# Mutations in a minibinder against riboflavin kinase

A phenylalanine on a strand near the N-terminus marked the binding site on the target, riboflavin kinase from an Actinomycetes bacterium. The 89-residue minibinder laid its third strand alongside that strand, with its second helix packed nearby. All structures and binding outcomes described here were computed, not measured.

Target sequence: MSNGLAEPIVSFLITGVVERGDQRGRTLGMPTANVAVARHAAFPDEGVYAGVVTLADRSRHCAAVSIGRRPTFYAEGFELCEAHLLDFEGDLYGQQIEVLLTHHLRGQTRFDGIDDLIQQMRDDCDLARRSVNIDFDADIE

Starting binder: EKKFNPKDFPNPNSPEYKEFVKKISEDDLEVEFYEEDGVPVGYLLAKKDGKEQPLMIPVYAANPEDLDKEYYKKKLKELGKFYILKKKQ

Computed backbone of the complex, before any changes:
């Protein structure tokens, strides 16, 4: 049994509108599509996942997705879904997207420096690319 | 009160699950919605040989009252085709 493959999970489909207020990935050279999510019992645990993002034009992109506690300012009302789309460039602000989580990559981690964070995000993307089957061309009608 | 627990979902790498998936088709997939903690939660289910196996959960993120159940029934079935039934050759 080879190591280095992500564990499949109960799949979650998250839908929402991309917010502009959290663009830390762009600052770090890793642009993200951020969706604030109302917390409820079926919501996935915090961590980093692999999945597929469907854009408003119905195109699909493999993604590494972080689920975390942001912002706590709203009295625990929201979680943050940060999806980094592989092989995509552009600004998705204001666009309705769908994020399908298919694999769990790891729990949340703290890093001492920005270079280690960036390297981990790149490793997450590599694992996501190996784990996610994006080879369906959608004739989803 | 959840309809299914995490342990009710299969390990997709297990031989038992792989054998089960080989026996099902698109017609065996159904989507059913339940209410959990006041929130509609949909499940993609496989129904075959008297068994009911949950496969996927749609989780709407921002606005539960805006959930279009008919749209997500279709969406989950299509996702089941591609990610669980392994797009036919």

Residues belong to the binder unless marked as the target's. Each variant was built on, and compared with, the best design so far.

## Pro54→Val + Phe82→Glu

This pair was flagged for a predicted gain in affinity. On the second helix, Phe82 had rested against target Phe136, whereas Glu82 formed a salt bridge with target Arg60. Val54, on the third strand, only grazed target Val10, but Val59 gained packing against target Ile14 and Val37. The charge pairing, valine's suitability for a strand, or both may have helped. Both mutations were carried forward.

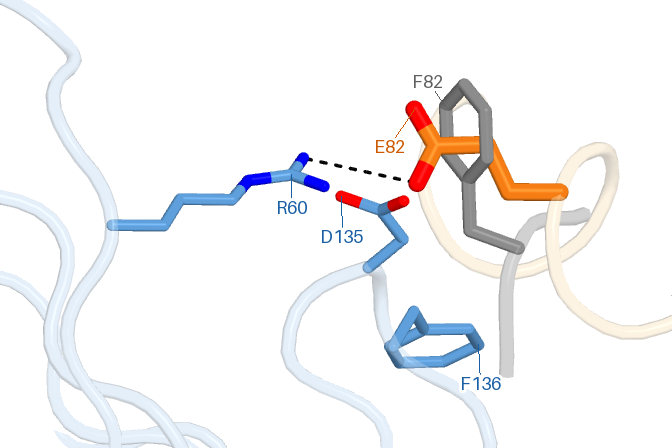
Phe82→Glu near target Arg60 and Phe136, with the old binder overlaid on the new pose (old side chain gray, new orange, target blue). Here and below, any dashes link polar atoms that lie close in one sampled model; the description keeps to bonds found in a majority of the models.

## Glu36→His + Ile57→Lys

These mutations were predicted to strongly disfavor complex formation, and no reliable pose emerged. Ile57 had packed against target Val10, Phe12 and Ala42 while its backbone paired with the target strand. Lysine probably suited that nonpolar patch poorly, although the first-strand mutation at 36 may have contributed.

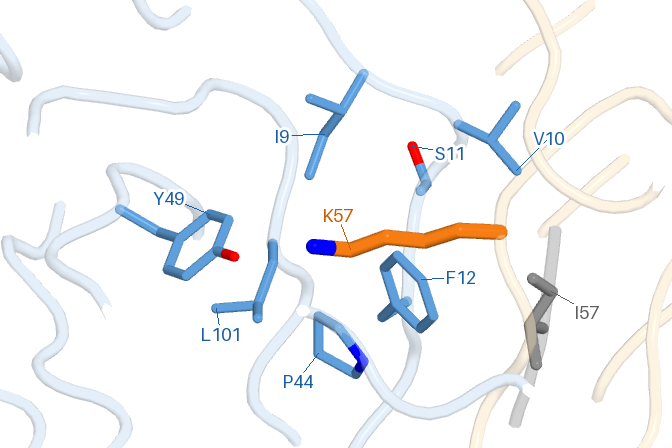
Ile57→Lys, overlaid on the earlier pose, near target Val10, Ser11 and Phe12.

## Tyr71→Phe + Tyr72→Asn

Under these second-helix mutations, predicted affinity moved downward. Phe71 lacked the hydroxyl needed for the hydrogen bond to target Glu98, and the shorter Asn72 no longer lay against target Thr15. Either loss could have mattered.

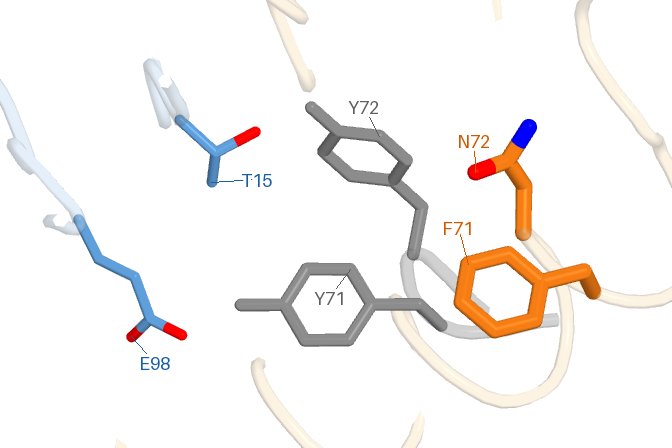
Tyr71→Phe + Tyr72→Asn beside target Thr15 and Glu98.

## Glu82→Trp + Lys86→His

When introduced together, these mutations impaired modelled binding. The second helix gave up the salt bridges from Glu82 to target Arg60 and from Lys86 to target Asp137. Trp82 only skimmed the surface and His86 found no steady partner, so little appeared to compensate.

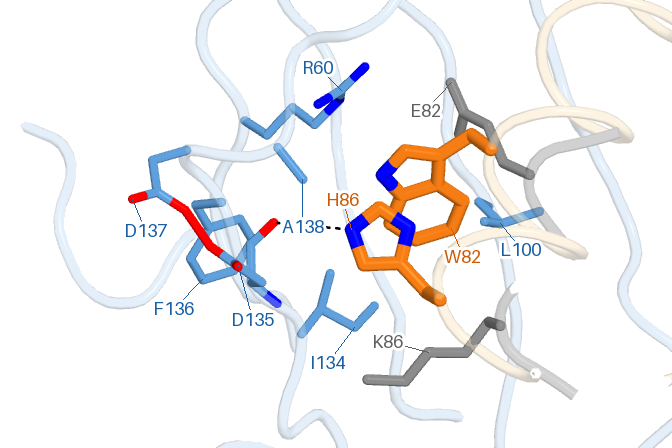
Glu82→Trp + Lys86→His near target Arg60, Phe136 and Asp137.

## Phe9→Trp + Pro12→Phe + Ile57→Tyr

This set was flagged for a large predicted loss of affinity, with no dependable pose. In the N-terminal loop, Phe9 had touched target Phe12, and Pro12 had covered target Pro8 and Ile9. Ile57 had also packed against target Phe12. All three replacements were larger, so crowding was a plausible cause.

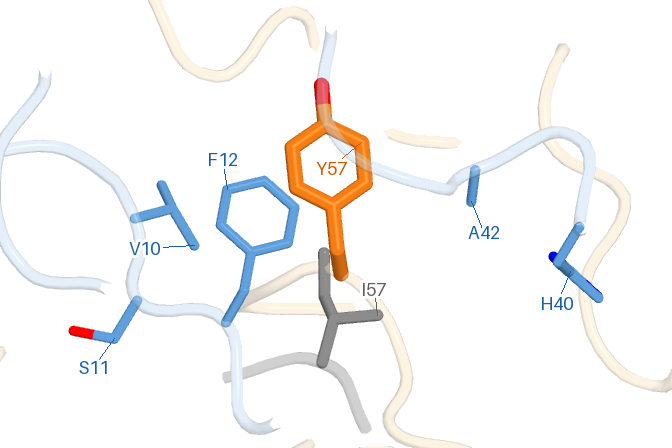
Ile57→Tyr near target Val10, Phe12 and Ala42.

## Pro12→Phe + Val59→Leu + Lys86→His

In the prediction, this combination heavily disfavored complex formation and left the binder's placement uncertain. Val59 had nestled among target Phe12, Ile14, Val37 and Phe43, where leucine may have been too long. Both accompanying mutations had appeared in earlier losses, so Leu59 could not be singled out.

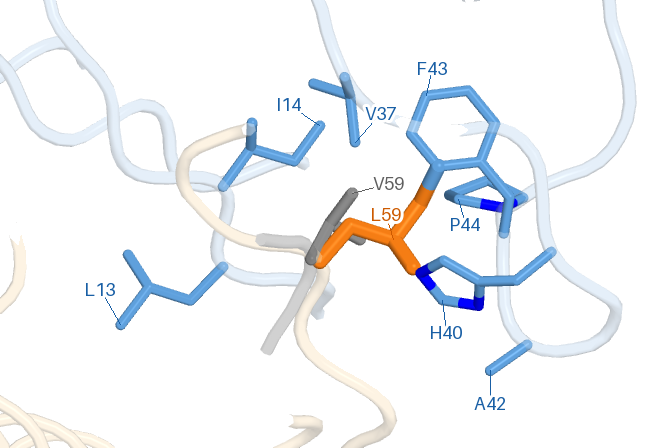
Val59→Leu among target Ile14, Val37 and Phe43.

## Val41→Tyr + Ile57→Val

Under this pair, computed affinity moved sharply upward. On the second strand, Val41 had reached only target His40, while the broad ring of Tyr41 also covered target Ala41 and Ala42. Val57 let go of target Val10 and Ala42 but kept its packing on target Phe12 and its backbone bonds to target Ser11 and Leu13. The backbone of Pro58 gained a hydrogen bond to target His40.

A larger side chain beside a smaller one may have seated the target loop more snugly. Both mutations were carried forward.

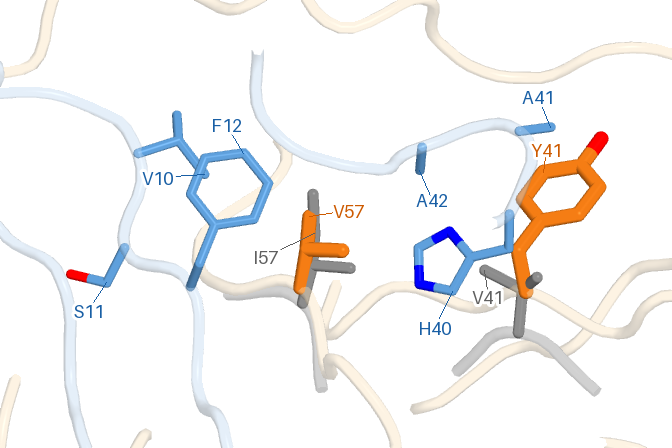
Val41→Tyr + Ile57→Val near target Phe12, His40, Ala41 and Ala42.

## Glu36→Met + Leu55→Ile + Met56→Thr

Introducing these mutations severely impaired predicted binding. On the third strand, Met56 had stretched across target Ser11, Leu13 and Leu100, but Thr56 merely brushed target Val10 and Ser11. Met36 kept the contact with target Ala41 and position 55 stayed marginal, making methionine's lost reach at 56 the likeliest explanation.

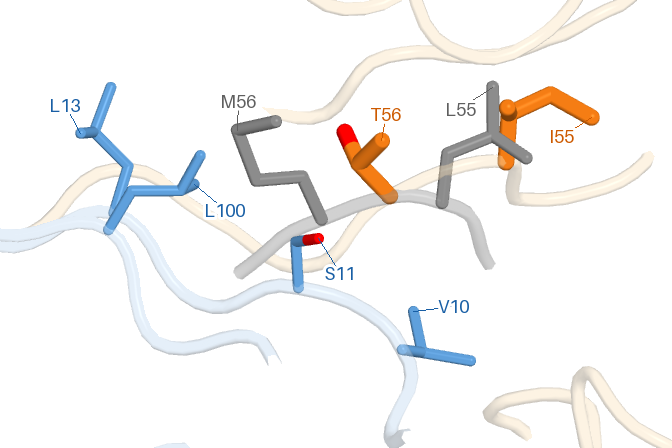
Leu55→Ile + Met56→Thr near target Ser11, Leu13 and Leu100.

## Asn11→Tyr + Met56→Ile + Tyr72→Gln

The prediction flagged a large affinity loss for this variant. Loop residue Tyr11 gained packing on target Ile9, but Gln72 lost the hydrogen bond to target Thr15, and Ile56 made only glancing contacts, missing target Leu100. Being hydrophobic may not have sufficed at 56 without a long, flexible chain.

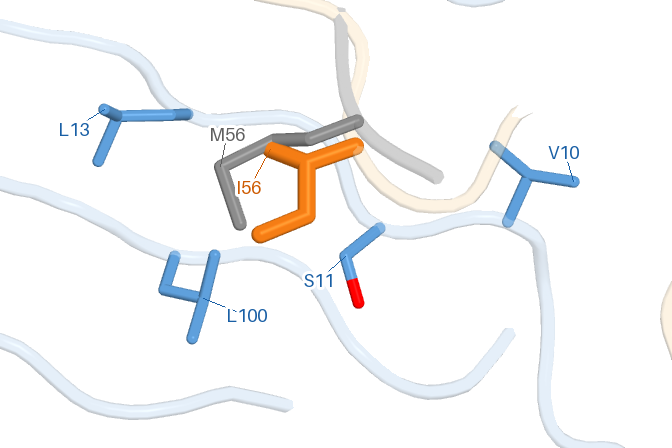
Met56→Ile near target Ser11, Leu13 and Leu100.

## Pro12→Glu + Tyr43→Lys + Glu82→Lys

These mutations were computed to strongly disfavor the complex, and the pose shifted. Lys43, on the second strand, lost tyrosine's packing against target Ala42. Lys82 met target Phe136 in place of the bridge to target Arg60, while Glu12 traded target Pro8 for hydrogen bonds to target Val10 and Ser11. The new contacts apparently did not repay the losses.

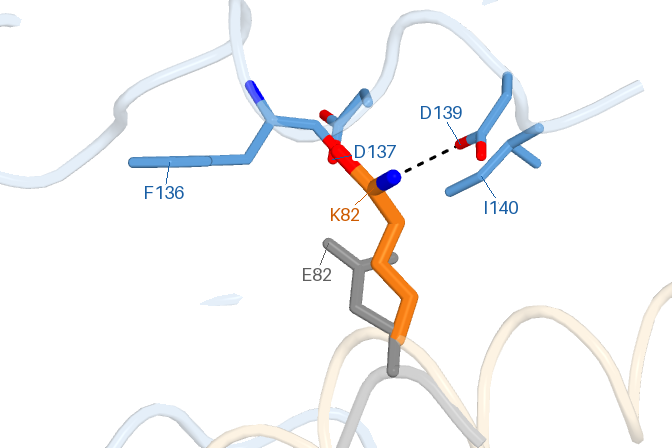
Glu82→Lys near target Phe136 and Asp139, with the old binder overlaid on the new pose.

## Leu55→Val + Leu76→Lys

Under this pair, predicted affinity fell steeply. Position 55 grazed target Val10 and Ser11 as before, and helix position 76 lost only a light touch on target Leu13. Those contacts hardly explained so large a drop, although Met56 also slipped off target Leu100, suggesting an indirect disturbance.

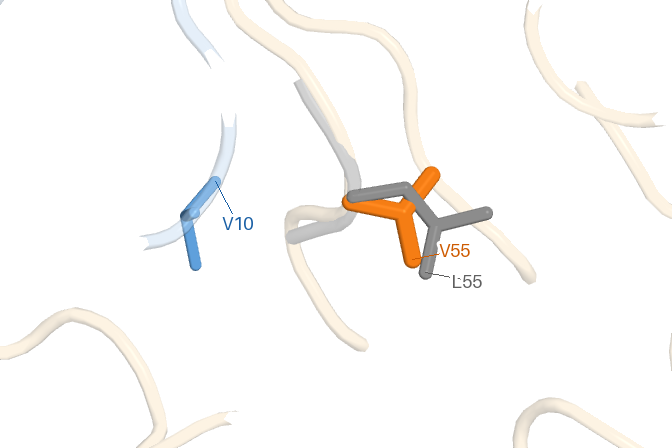
Leu55→Val beside target Val10.

## Val57→Ile + Ala62→Pro

When introduced, these mutations impaired computed binding. Ile57 regained target Val10, and loop residue Pro62 packed against target Ala36 and Phe78, where alanine had made only faint contacts. Packing increased, so the contacts did not account for the loss.

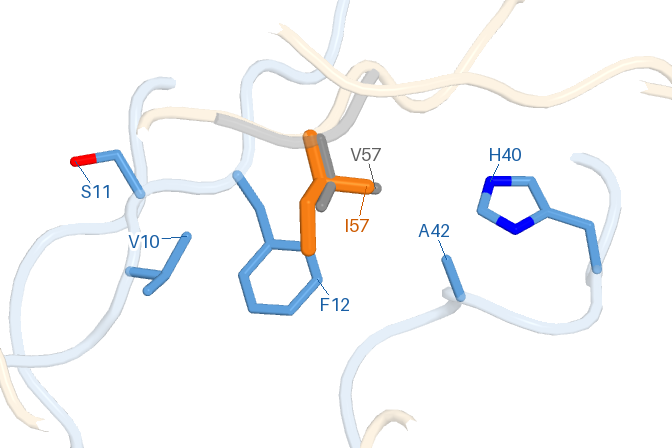
Val57→Ile near target Val10, Ser11 and Phe12.

## Glu36→Lys + Tyr43→Asp

This pair drew a flag for a large predicted affinity loss. Glu36 and Tyr43 had rested on target Ala41 and Ala42, respectively, and neither replacement held a contact. Tyr41 also left target His40. The binder's sheet seemed to lose its hold on this loop, whose alanines offered no charged partner.

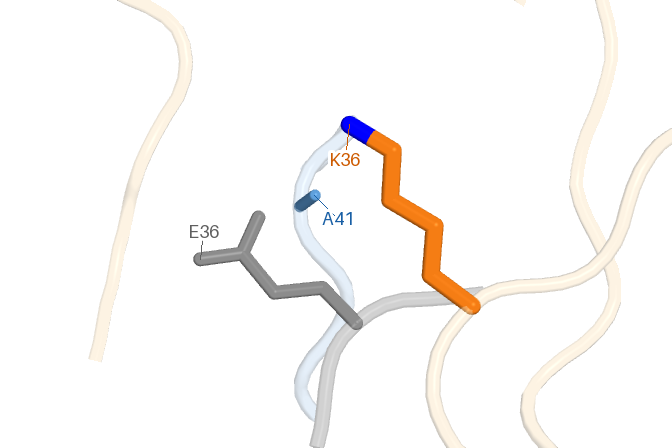
Glu36→Lys beside target Ala41.

## Pro12→Trp + Tyr60→Pro

These loop mutations were expected to greatly disfavor complex formation. Trp12 added packing on target Val10, but Phe9 and Pro10 lost contacts. Tyr60 had lain against target His40 and made a backbone hydrogen bond with target Ala38. Pro60 only skimmed both, perhaps because proline has no amide hydrogen to donate.

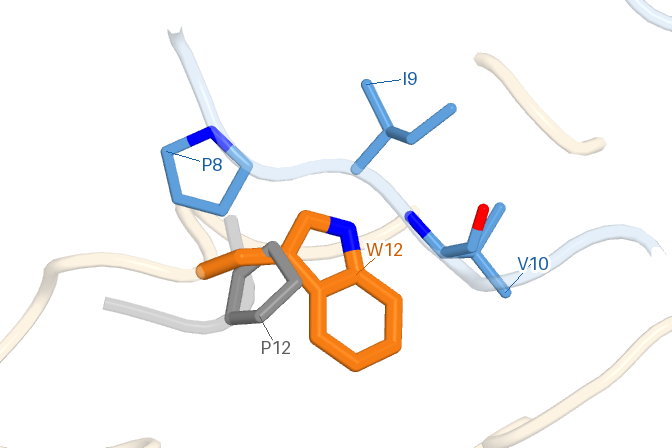
Pro12→Trp near target Pro8, Ile9 and Val10.

## Tyr43→Gln + Glu82→Val

With these mutations, modelled affinity moved far downward. Gln43 lost target Ala42, and Val82 could not form the salt bridge with target Arg60. A neutral polar residue at 43 had now shed the same contact as both charged ones, suggesting that the ring mattered.

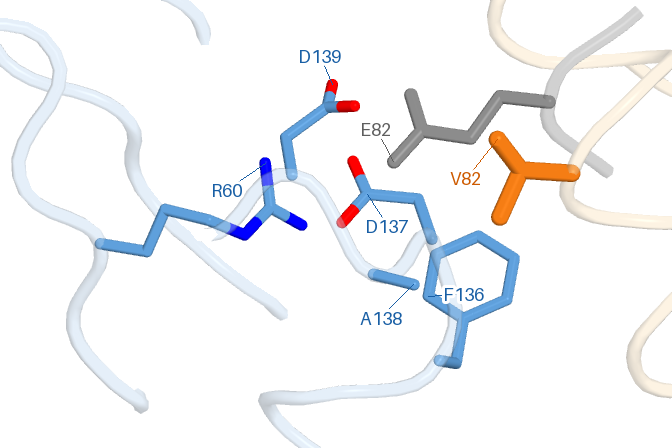
Glu82→Val near target Arg60, Phe136 and Asp139.

## Ser25→Thr + Tyr60→Phe + Pro64→Lys

When introduced together, these loop mutations improved predicted binding. Positions 25 and 64 had no stable target contact before or after, and Phe60 kept tyrosine's contacts with target Ala38 and His40. Ala62 gained a backbone bond and packing with target Ala36, and Val57 reached target Ala42. The loop after the third strand may have settled closer, though no single mutation could be credited. All three were carried forward.

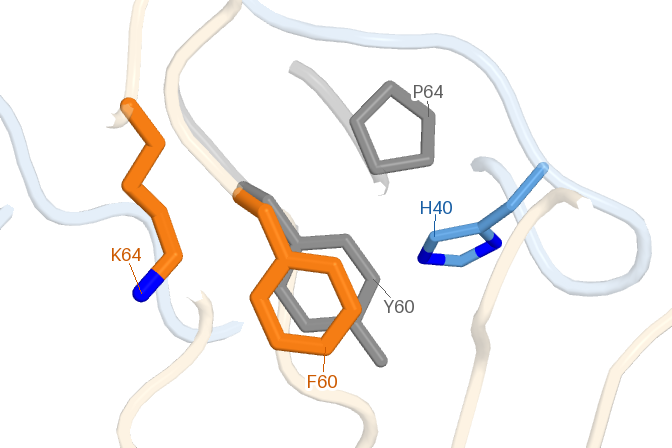
Tyr60→Phe + Pro64→Lys with target His40.

## Pro12→Trp + Glu82→Lys

A large predicted affinity loss was flagged for this pair. Trp12 exchanged target Pro8 and Ile9 for target Val10, and Pro6, Phe9 and Pro10 lost contacts. Glu82 had no steady partner in the best design so far. Lys82 touched target Ile140 but brought a positive charge near target Arg60, a probable source of repulsion.

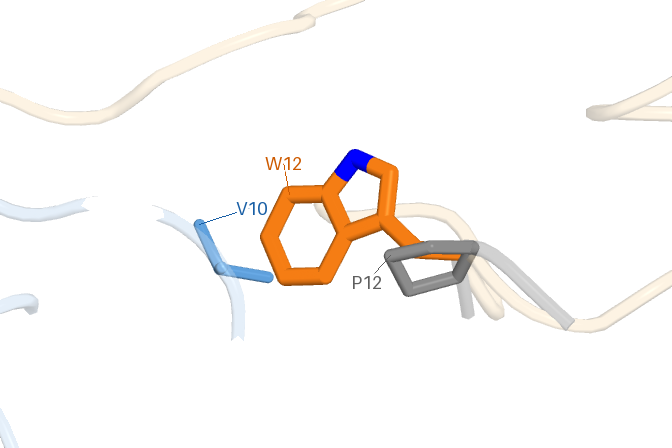
Pro12→Trp beside target Val10, with the old binder overlaid on the new pose.

## Met56→Ser + Glu82→Gly

These mutations were predicted to strongly disfavor complex formation. Ser56 hydrogen-bonded to target Ser11 but gave up packing on target Leu13 and Leu100, again suggesting a need for nonpolar reach. Position 82 lacked steady contacts either way, though glycine may have loosened the helix.

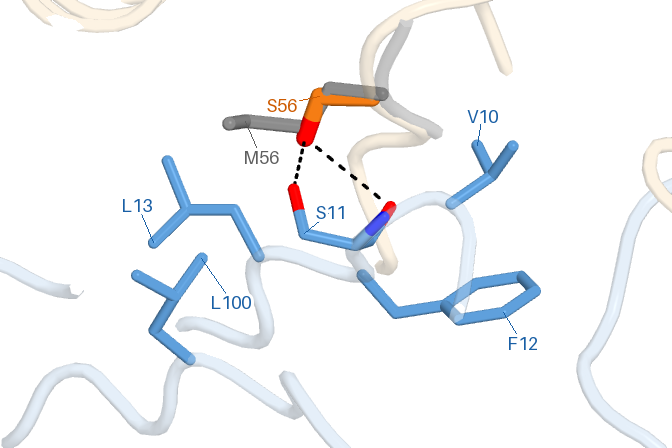
Met56→Ser near target Ser11, Leu13 and Leu100.

## The resulting design

The best design overall carried Ser25→Thr + Val41→Tyr + Pro54→Val + Ile57→Val + Tyr60→Phe + Pro64→Lys + Phe82→Glu. It was predicted to bind far better than the start, with a confidently modelled interface.

Final binder: EKKFNPKDFPNPNSPEYKEFVKKITEDDLEVEFYEEDGVPYGYLLAKKDGKEQVLMVPVFAANKEDLDKEYYKKKLKELGKEYILKKKQ

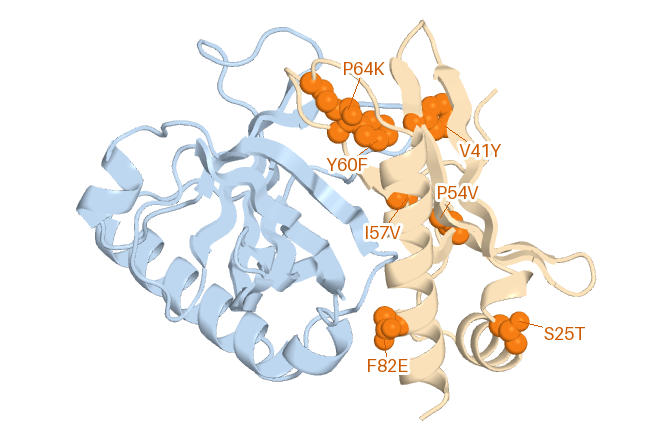
The whole final complex, with the target pale blue, the binder pale orange and mutated side chains as orange spheres.

## What this target wanted

Because mutations always came in groups, these preferences are inferences. The predictions favored a strand paired with target Ser11 and Leu13, carrying compact valines at 57 and 59 around target Phe12 and a long methionine at 56 reaching target Leu13 and Leu100. Aromatic rings at 41, 43 and 60 suited the target's His40–Ala42 loop, and a small proline at 12 suited target Pro8 and Ile9. On the helix, the favored design kept Tyr71 and Lys75 for target Glu98, Tyr72 for target Thr15, Leu76 for target Leu13, and Lys86 for the target's acidic tail.

The predictions went against variants with charge or bulk at 57, shorter side chains at 56, non-aromatic polar residues at 43, large rings at 12 or proline at 60. Every variant that replaced Glu82 also fared worse, although its salt bridge did not persist in the final model.